The surface this binder covers is made mostly of β-strands, with exposed backbone along one edge and a mix of nonpolar and charged side chains beside it. It belongs to a single-stranded DNA-binding protein from Bacteroidota. The binder is a 63-residue miniprotein.

Target sequence: MNITGRLTRDAEVRTTSQQKQVVNFSVAINDSYRNKQGERIEQTTYFDCSYWITPNVAKILTKGSLVELSGRVTARAWTGNDGEAHAGLNFHTSQIKLHGGSRRTETVQATTGTSYKKTEDDLPF

Starting binder: PNHPPPPGTMAGILMFRREAMDMLVAVLKKKGKKAKELTVEIDPDDPNYMAKTRRQIAELAAQ

A model of the two together, with the target as the first chain:
Amino acid sequence: MNITGRLTRDAEVRTTSQQKQVVNFSVAINDSYRNKQGERIEQTTYFDCSYWITPNVAKILTKGSLVELSGRVTARAWTGNDGEAHAGLNFHTSQIKLHGGSRRTETVQATTGTSYKKTEDDLPF
Amino acid sequence: PNHPPPPGTMAGILMFRREAMDMLVAVLKKKGKKAKELTVEIDPDDPNYMAKTRRQIAELAAQ
């Protein structure tokens, strides 16, 4: 299954006790279409994503990044610490394609100390 | 047959995932202290994924 959306915050790297590293991030999928009445319907779906293949990708996965992900979807429900039931979508990511929005990377050109914090490809010279 | 949304419809996919999440929450509440978390895999590559997912959730409820 493929999903396309934008990160809601910077990706985080966590290390398990087994020396495995996981990249965690949240992706918002925003969709807008017109119904039969001509009204614009806007929907946002959030996926809690994990990526186990390499931690290096976290350096380019920043808030607002547009990504296309391939992987598997699970739905889960759990009881929170407040005693309330919660549900969400998890995405076990096997492939990540970063779609560079060059205009978004332009806003950070003055701070190009390291590329790992920001997406800077597609600069027109 | 006429219930599965076309593969290209975002609304159909999003609606079904909401249904699956709501069903899981209902089962979780019925199980009470016997369950802390329930999960189900959704495979949209299967043309019968809605029926299969509903069956998995029903099996969780029966445990």
């Amino acid at each position: 299954m493929n999903i396309t959306g934008r990160l809601t915050r910077d990706a985080e790297v966590r290390t398990t006790s087994q020396q495995k590293q996981v990249v965690n991030f949240s992706v918002a999928i925003n969709d807008s279409y017109r119904n039969k009445q001509g009204e614009r319907i806007e929907q946002t779906t959030y996926f809690d994503c994990s990526y186990w293949i390499t931690p290096n990708v976290a350096k380019i996965l920043t808030k607002g990044s547009l990504v296309e992900l391939s992987g598997r979807v699970t739905a889960r429900a759990w009881t929170g610490n407040d005693g309330e039931a919660h549900a969400g979508l998890n995405f076990h990511t096997s492939q990540i394609k970063l779609h560079g929005g060059s205009r978004r990377t332009e806003t950070v050109q003055a701070t190009t100390g390291t590329s790992y914090k920001k997406t800077e490809d597609d600069l027109p010279f | 047959p006429n219930h599965p949304p076309p593969p290209g419809t975002m609304a159909g996919i999003l609606m079904f995932r909401r249904e699956a999440m709501d069903m899981l929450v209902a089962v979780l509440k019925k199980k009470g202290k016997k369950a802390k978390e329930l999960t189900v895999e959704i495979d949209p590559d299967d043309p019968n994924y809605m029926a299969k997912t509903r069956r998995q959730i029903a099996e969780l409820a029966a445990q």

Every structure and every change in binding described here is a prediction, not a measurement.

At the start, the binder's first helix lies across the target's T45, A75 to W78 and A87 to L89. Binder residues 36 to 42 run alongside the target's V73 to T79, joined to them by backbone hydrogen bonds. Each candidate is made from the baseline, the best design so far, and compared with it. All changes are to the binder.

## Candidate 1: R17W

Bottom line on R17W: improved predicted binding. Arginine at this position in the first helix rests against the target's L89. Tryptophan keeps that contact and also reaches M1, F47 and V73. Elsewhere, the binder's L14 meets target F47, and its P5 and M15 meet target Y33. The neighbors of position 17 are nonpolar, so they probably suit a hydrophobic ring better than a charged group. This candidate becomes the baseline.

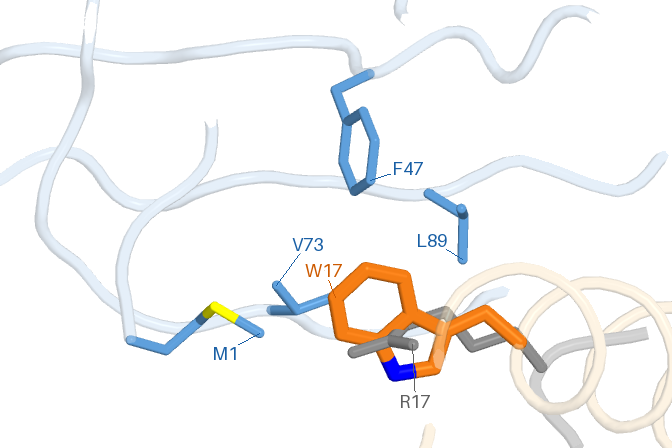
R17W near the target's M1, F47, V73 and L89, with the old side chain gray, the new one orange and target residues blue. Throughout, dashed lines are the polar contacts of just the one model drawn; the discussion ignores those that don't recur across predictions.

## Candidate 2: A11H+L24R+T39I

Computationally, the binder carrying A11H+L24R+T39I binds far less favorably than the baseline. In the baseline, A11 grazes the target's D31, L24 lies against A75 and R76, and T39 leans on R76. The candidate cannot be placed reliably on the target, so there are no new contacts to read. An arginine beside the target's R76 could be repelled, but the three changes cannot be separated. All are dropped.

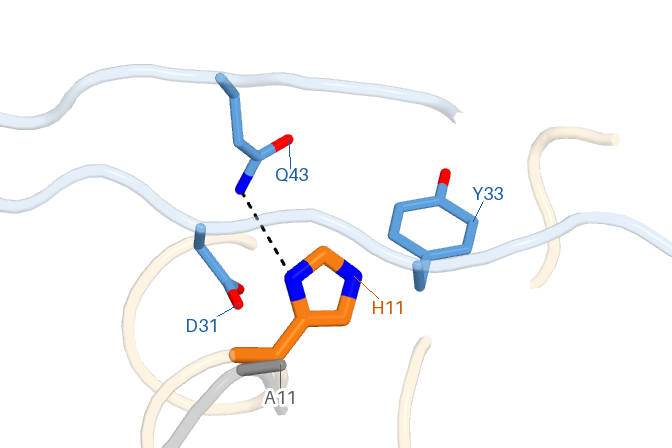
A11H with the target's D31, Y33 and Q43.

## Candidate 3: M10W+K36S

The M10W+K36S pair is predicted to leave affinity about where it is. In the first helix, M10 only brushes the target's M1 and N2, whereas tryptophan settles against I3 and I29. Loop residue 36 keeps its hydrogen bond to target T79, which runs between backbones and needs no particular side chain. The binder's E37 and E41 gain contact with target R76 and R72, while its P5 and L14 lose target Y33 and F47. Gains and losses may cancel, and the baseline stays.

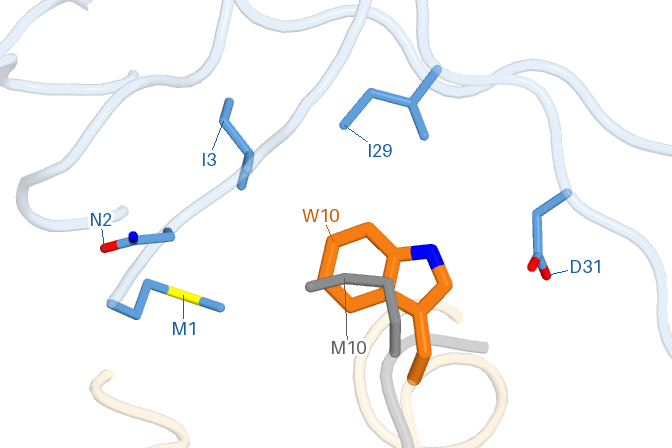
M10W with the target's M1, N2, I3, I29 and D31.

## Candidate 4: K36Q+L38I+I42V

Bottom line on K36Q+L38I+I42V: poorer binding is predicted. These residues sit in and around the binder's strand, and their backbones bond to the target's T79, A77 and V73, respectively. All those bonds survive, so the contacts do not explain the decline. None of the changes is kept.

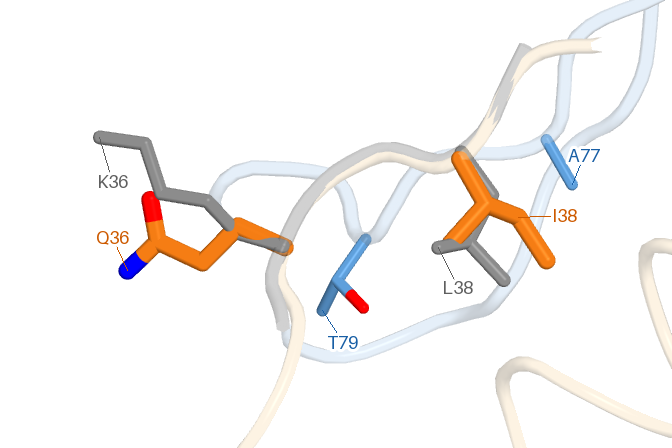
L38I and K36Q with the target's A77 and T79.

## Candidate 5: D22E+T39E

In the computed comparison, the binder carrying D22E+T39E binds more favorably than the baseline. Helix position 22 has no lasting target contact as either residue. On the strand, T39 touches the target's R76, while glutamate lies along both R76 and T74 and hydrogen-bonds to T74. The longer reach at 39 is a plausible source of the gain, though it is not tested alone. Both changes enter the baseline.

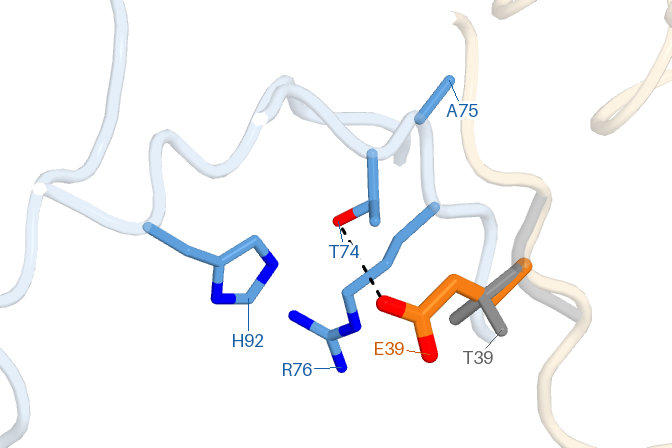
T39E with the target's T74, A75, R76 and H92.

## Candidate 6: A11M

The A11M change compromises predicted affinity. Alanine just skims the target's D31, while methionine presses against D31, S32 and Y33. The binder's D45 gains a hydrogen bond to the backbone of target M1, and its E39 loses the one to T74. More contact is not automatically better: a bulky nonpolar group may crowd this spot or shield D31 from water. Alanine stays.

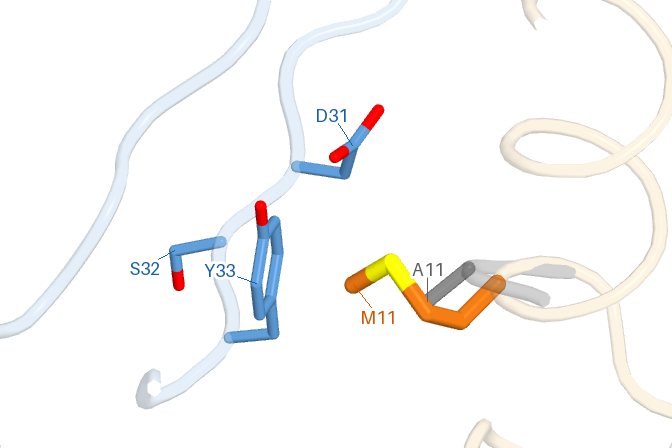
A11M with the target's D31, S32 and Y33.

## Candidate 7: L14M+A20N+K29R

Bottom line on L14M+A20N+K29R: much poorer modelled binding. All three lie in the first helix. L14 fits against the target's I29, D31, T45 and F47, and methionine gives up F47. Asparagine at 20 loses alanine's faint touch on target A75, while arginine at 29 still meets A85.

Other contacts go too: binder W17 with target I3, binder E41 with target T74, and the salt bridge from binder R18 to target D31. This spread suggests a less well seated helix, without showing which change is responsible. The baseline stands.

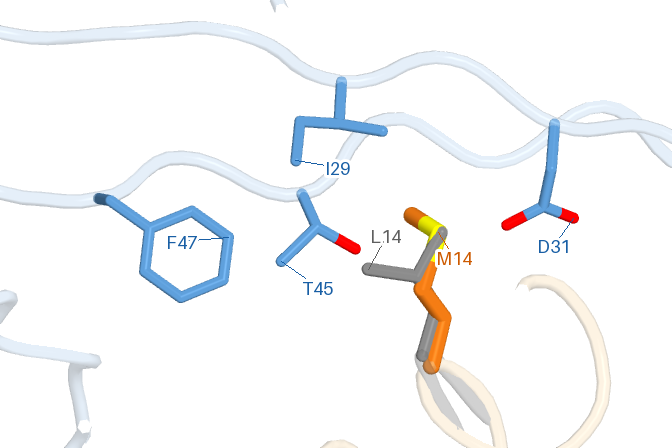
L14M with the target's I29, D31, T45 and F47.

## Candidate 8: L28I

Computationally, the binder carrying L28I compares unfavorably with the baseline. Both side chains lie against the target's A77 and W78, so the contacts offer no explanation. Isoleucine branches closer to the backbone, which may suit the helix or the local fit less well. Leucine is retained.

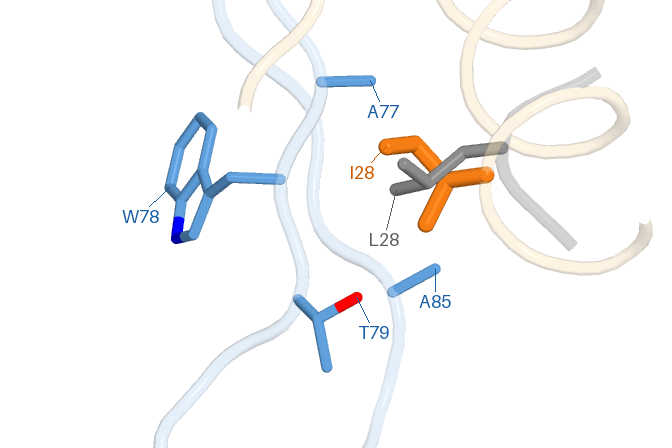
L28I with the target's A77, W78, T79 and A85.

## Candidate 9: W17L

The W17L change boosts predicted affinity. Tryptophan spans the target's M1, I3, F47, V73 and L89, and leucine keeps only F47, V73 and L89. The binder also loses E39's hydrogen bond and E41's contact with target T74.

Taken together, arginine, tryptophan and leucine suggest that position 17 needs nonpolar character, and that a compact fit matters more than reach. L17 joins the baseline.

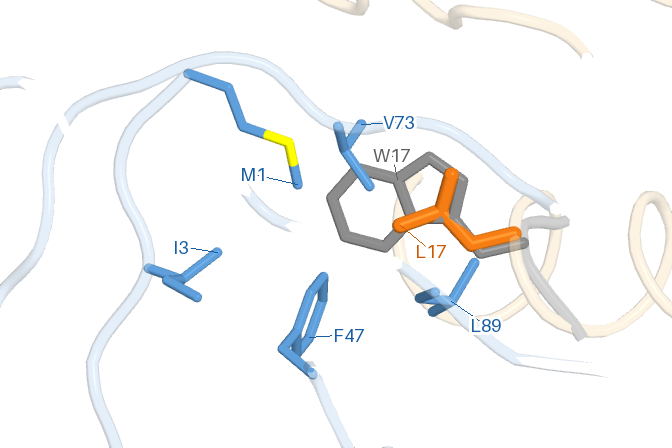
W17L with the target's M1, I3, F47, V73 and L89.

## Candidate 10: R18Y+L28A+E37Q

Bottom line on R18Y+L28A+E37Q: a large predicted loss of binding. From the helix, R18 forms a salt bridge with the target's D31 and hydrogen bonds with Q43 and T45; tyrosine holds none of them. Alanine at 28 trades leucine's contact with A77 and W78 for a light touch on A77 and A85.

On the strand, glutamine loses E37's salt bridge to target R76 and only grazes W78. The backbone bond between binder K36 and target T79 also disappears. Each change removes something plausibly useful, so none can be singled out, and all are discarded.

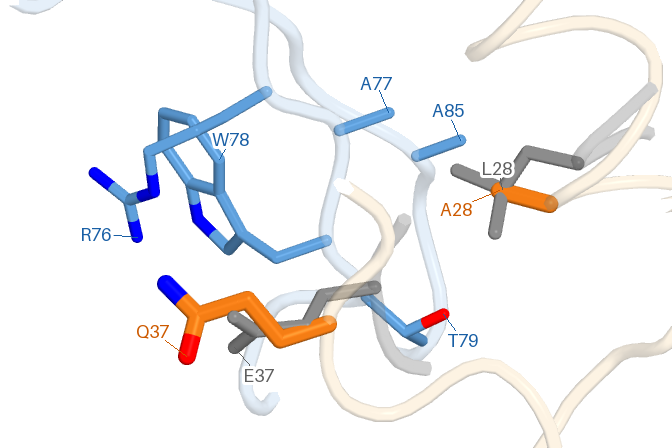
L28A and E37Q with the target's R76, A77, W78, T79 and A85.

## Candidate 11: T9S

By computation, the binder carrying T9S binds comparably to the baseline. Neither threonine nor serine at this loop position stays in contact with the target, which probably explains why losing a methyl group matters so little. The baseline keeps T9.

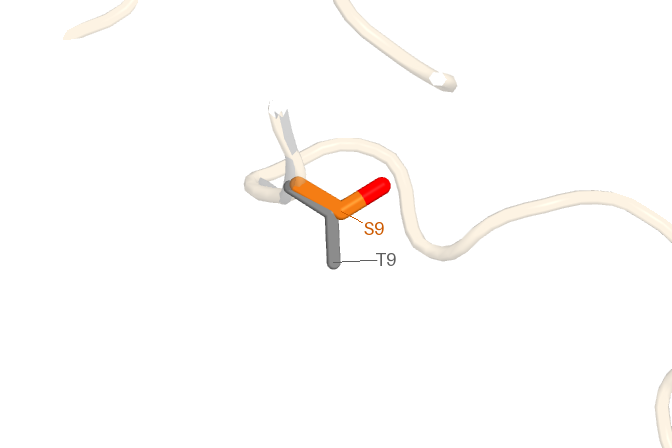
T9S, with no target residue near enough to be drawn.

## Candidate 12: E41R

The E41R change is expected to leave affinity essentially intact. On the strand, E41 forms a salt bridge with the target's R72, and arginine puts a like charge there instead. That the reversal is tolerated suggests this pair contributes little, perhaps because water screens the charges. E41 remains.

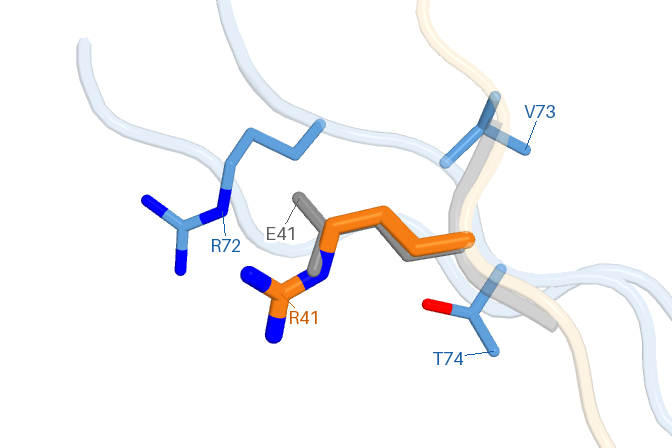
E41R with the target's R72, V73 and T74.

## Candidate 13: P4H+E39M+Q56R

Bottom line on P4H+E39M+Q56R: stronger predicted binding. Position 4, in a loop, and position 56, in the second helix, show no persistent target contact before or after. Methionine at 39 lies along the target's T74 and R76, as glutamate does. It may cover their nonpolar portions without the cost of pulling a charge out of water, but the other changes could also contribute. All three are carried forward.

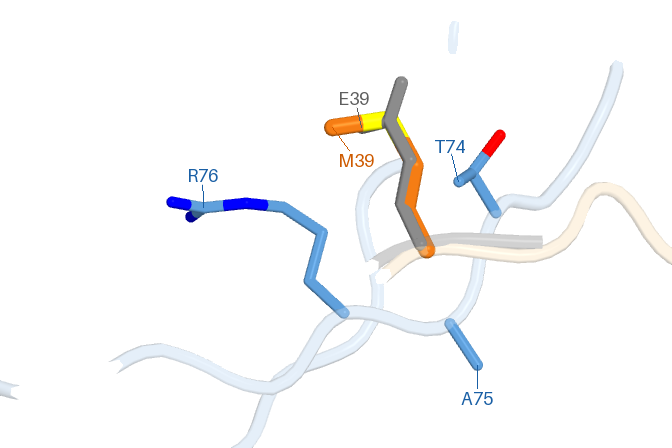
E39M with the target's T74, A75 and R76.

## Candidate 14: I42F

Computationally, the binder carrying I42F fares worse than the baseline. Phenylalanine, just past the strand, keeps the backbone bond to target V73 and adds contact with M1 and V73. However, binder L14 loses target I29, and binder D45 loses its hydrogen bond to the backbone of target M1. The ring may be displacing its neighbors, and the change is dropped.

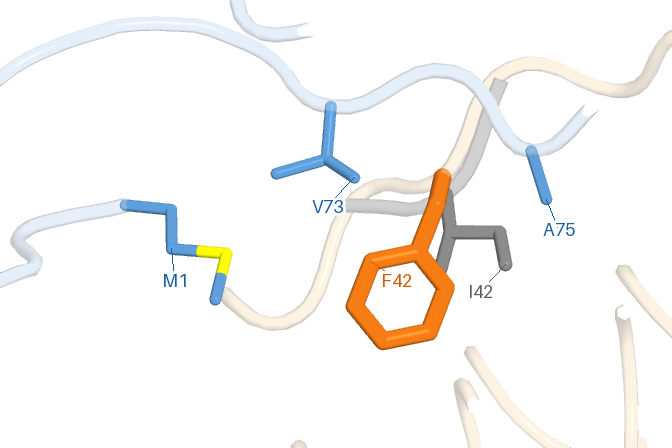
I42F with the target's M1, V73 and A75.

## Candidate 15: L14I+M21S+E22S

The L14I+M21S+E22S combination lowers predicted affinity. Isoleucine at 14 keeps the target's I29 and T45 but loses D31 and F47. M21 covers the target's A87, G88 and L89, whereas serine offers only a hydrogen bond to the G88 backbone. Position 22 still makes no lasting contact.

Binder L17 and V25 pick up target M1 and A87, and binder D45 loses its bond to M1. Thinner nonpolar packing along the helix is a likely cause, though no change is isolated. The baseline is unchanged.

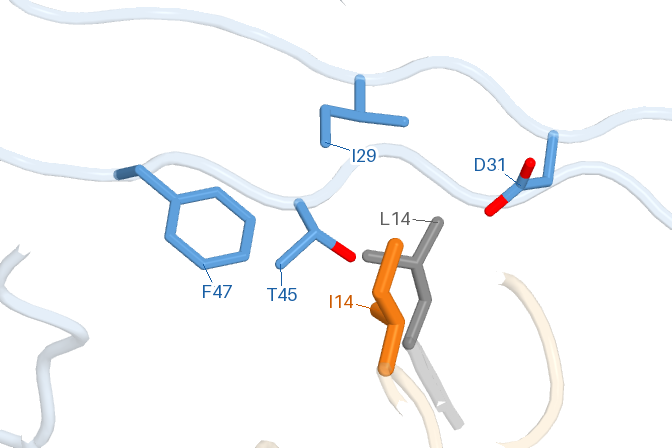
L14I with the target's I29, D31, T45 and F47.

## Candidate 16: P44Y

Bottom line on P44Y: predicted binding is about the same. Tyrosine in this loop keeps proline's contact with the target's M1 and adds a hydrogen bond to the N2 backbone. The binder's D43 and D45 also come to rest against M1. These additions bring no clear benefit, possibly because losing proline loosens the loop. P44 stays.

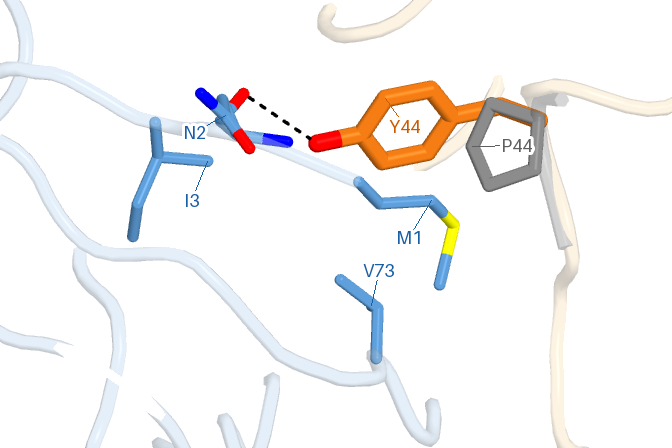
P44Y with the target's M1, N2, I3 and V73.

## Candidate 17: L24F

As modelled, the binder carrying L24F binds less well than the baseline. Phenylalanine extends leucine's contact with the target's A75 and R76 to A77. Binder V25 and L28 gain target A87 and A85, while binder D45 loses its bond to the backbone of target M1. The ring may be too bulky where the helix meets the target's strand, so leucine is kept.

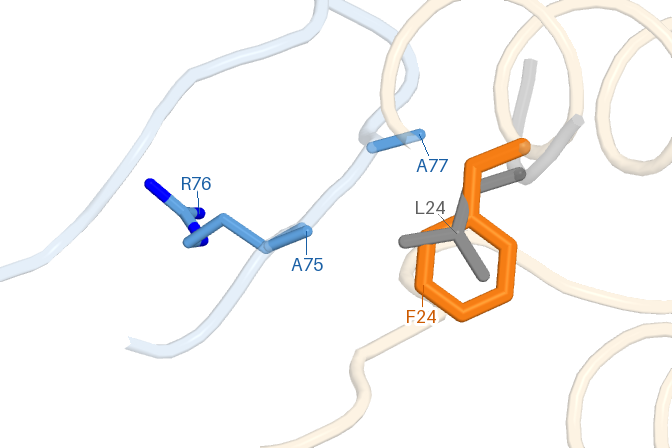
L24F with the target's A75, R76 and A77.

## The resulting design

The best design is candidate 13, which differs from the start by P4H+R17L+D22E+T39M+Q56R. It is predicted to bind far better than the starting binder, and its interface is modelled with confidence.

Final binder: PNHHPPPGTMAGILMFLREAMEMLVAVLKKKGKKAKELMVEIDPDDPNYMAKTRRRIAELAAQ

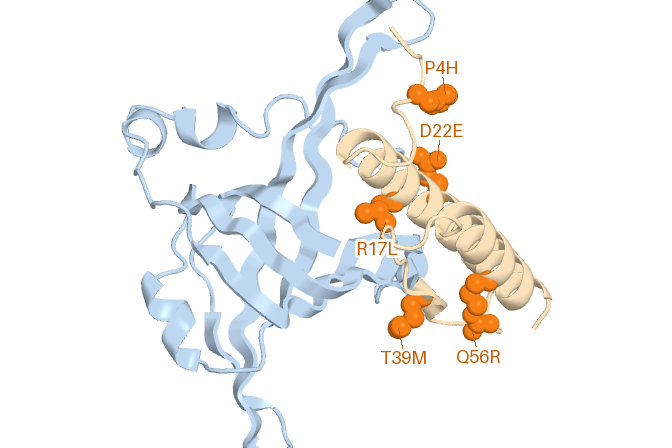
The whole final complex, with the target pale blue, the binder pale orange and side chains that differ from the start as orange spheres.

## What this target wants

The predictions favor a helix bearing medium-sized nonpolar side chains. The clearest case is binder position 17, facing the target's F47, V73 and L89, where leucine beats tryptophan and tryptophan beats arginine. Leucine is also preferred over phenylalanine at 24 and isoleucine at 28, facing target A75 to W78. The binder's L14 and M21 look worth keeping, as do its salt bridges from R18 to target D31 and from E37 to target R76, although these are changed only in groups.

Beside the helix, the favored designs pair the backbone of binder residues 36, 38, 40 and 42 with the target's T79, A77, A75 and V73. They carry a long, unbranched side chain at 39, methionine in the best, across target T74 and R76. Binder positions 9, 41 and 44 tolerate the replacements tried.

The predictions argue against added bulk at binder positions 11, 24 and 42, and against giving up the salt bridges to target D31 and R76 along with nearby packing. On this surface, they favor side chains that fit over those that merely touch more.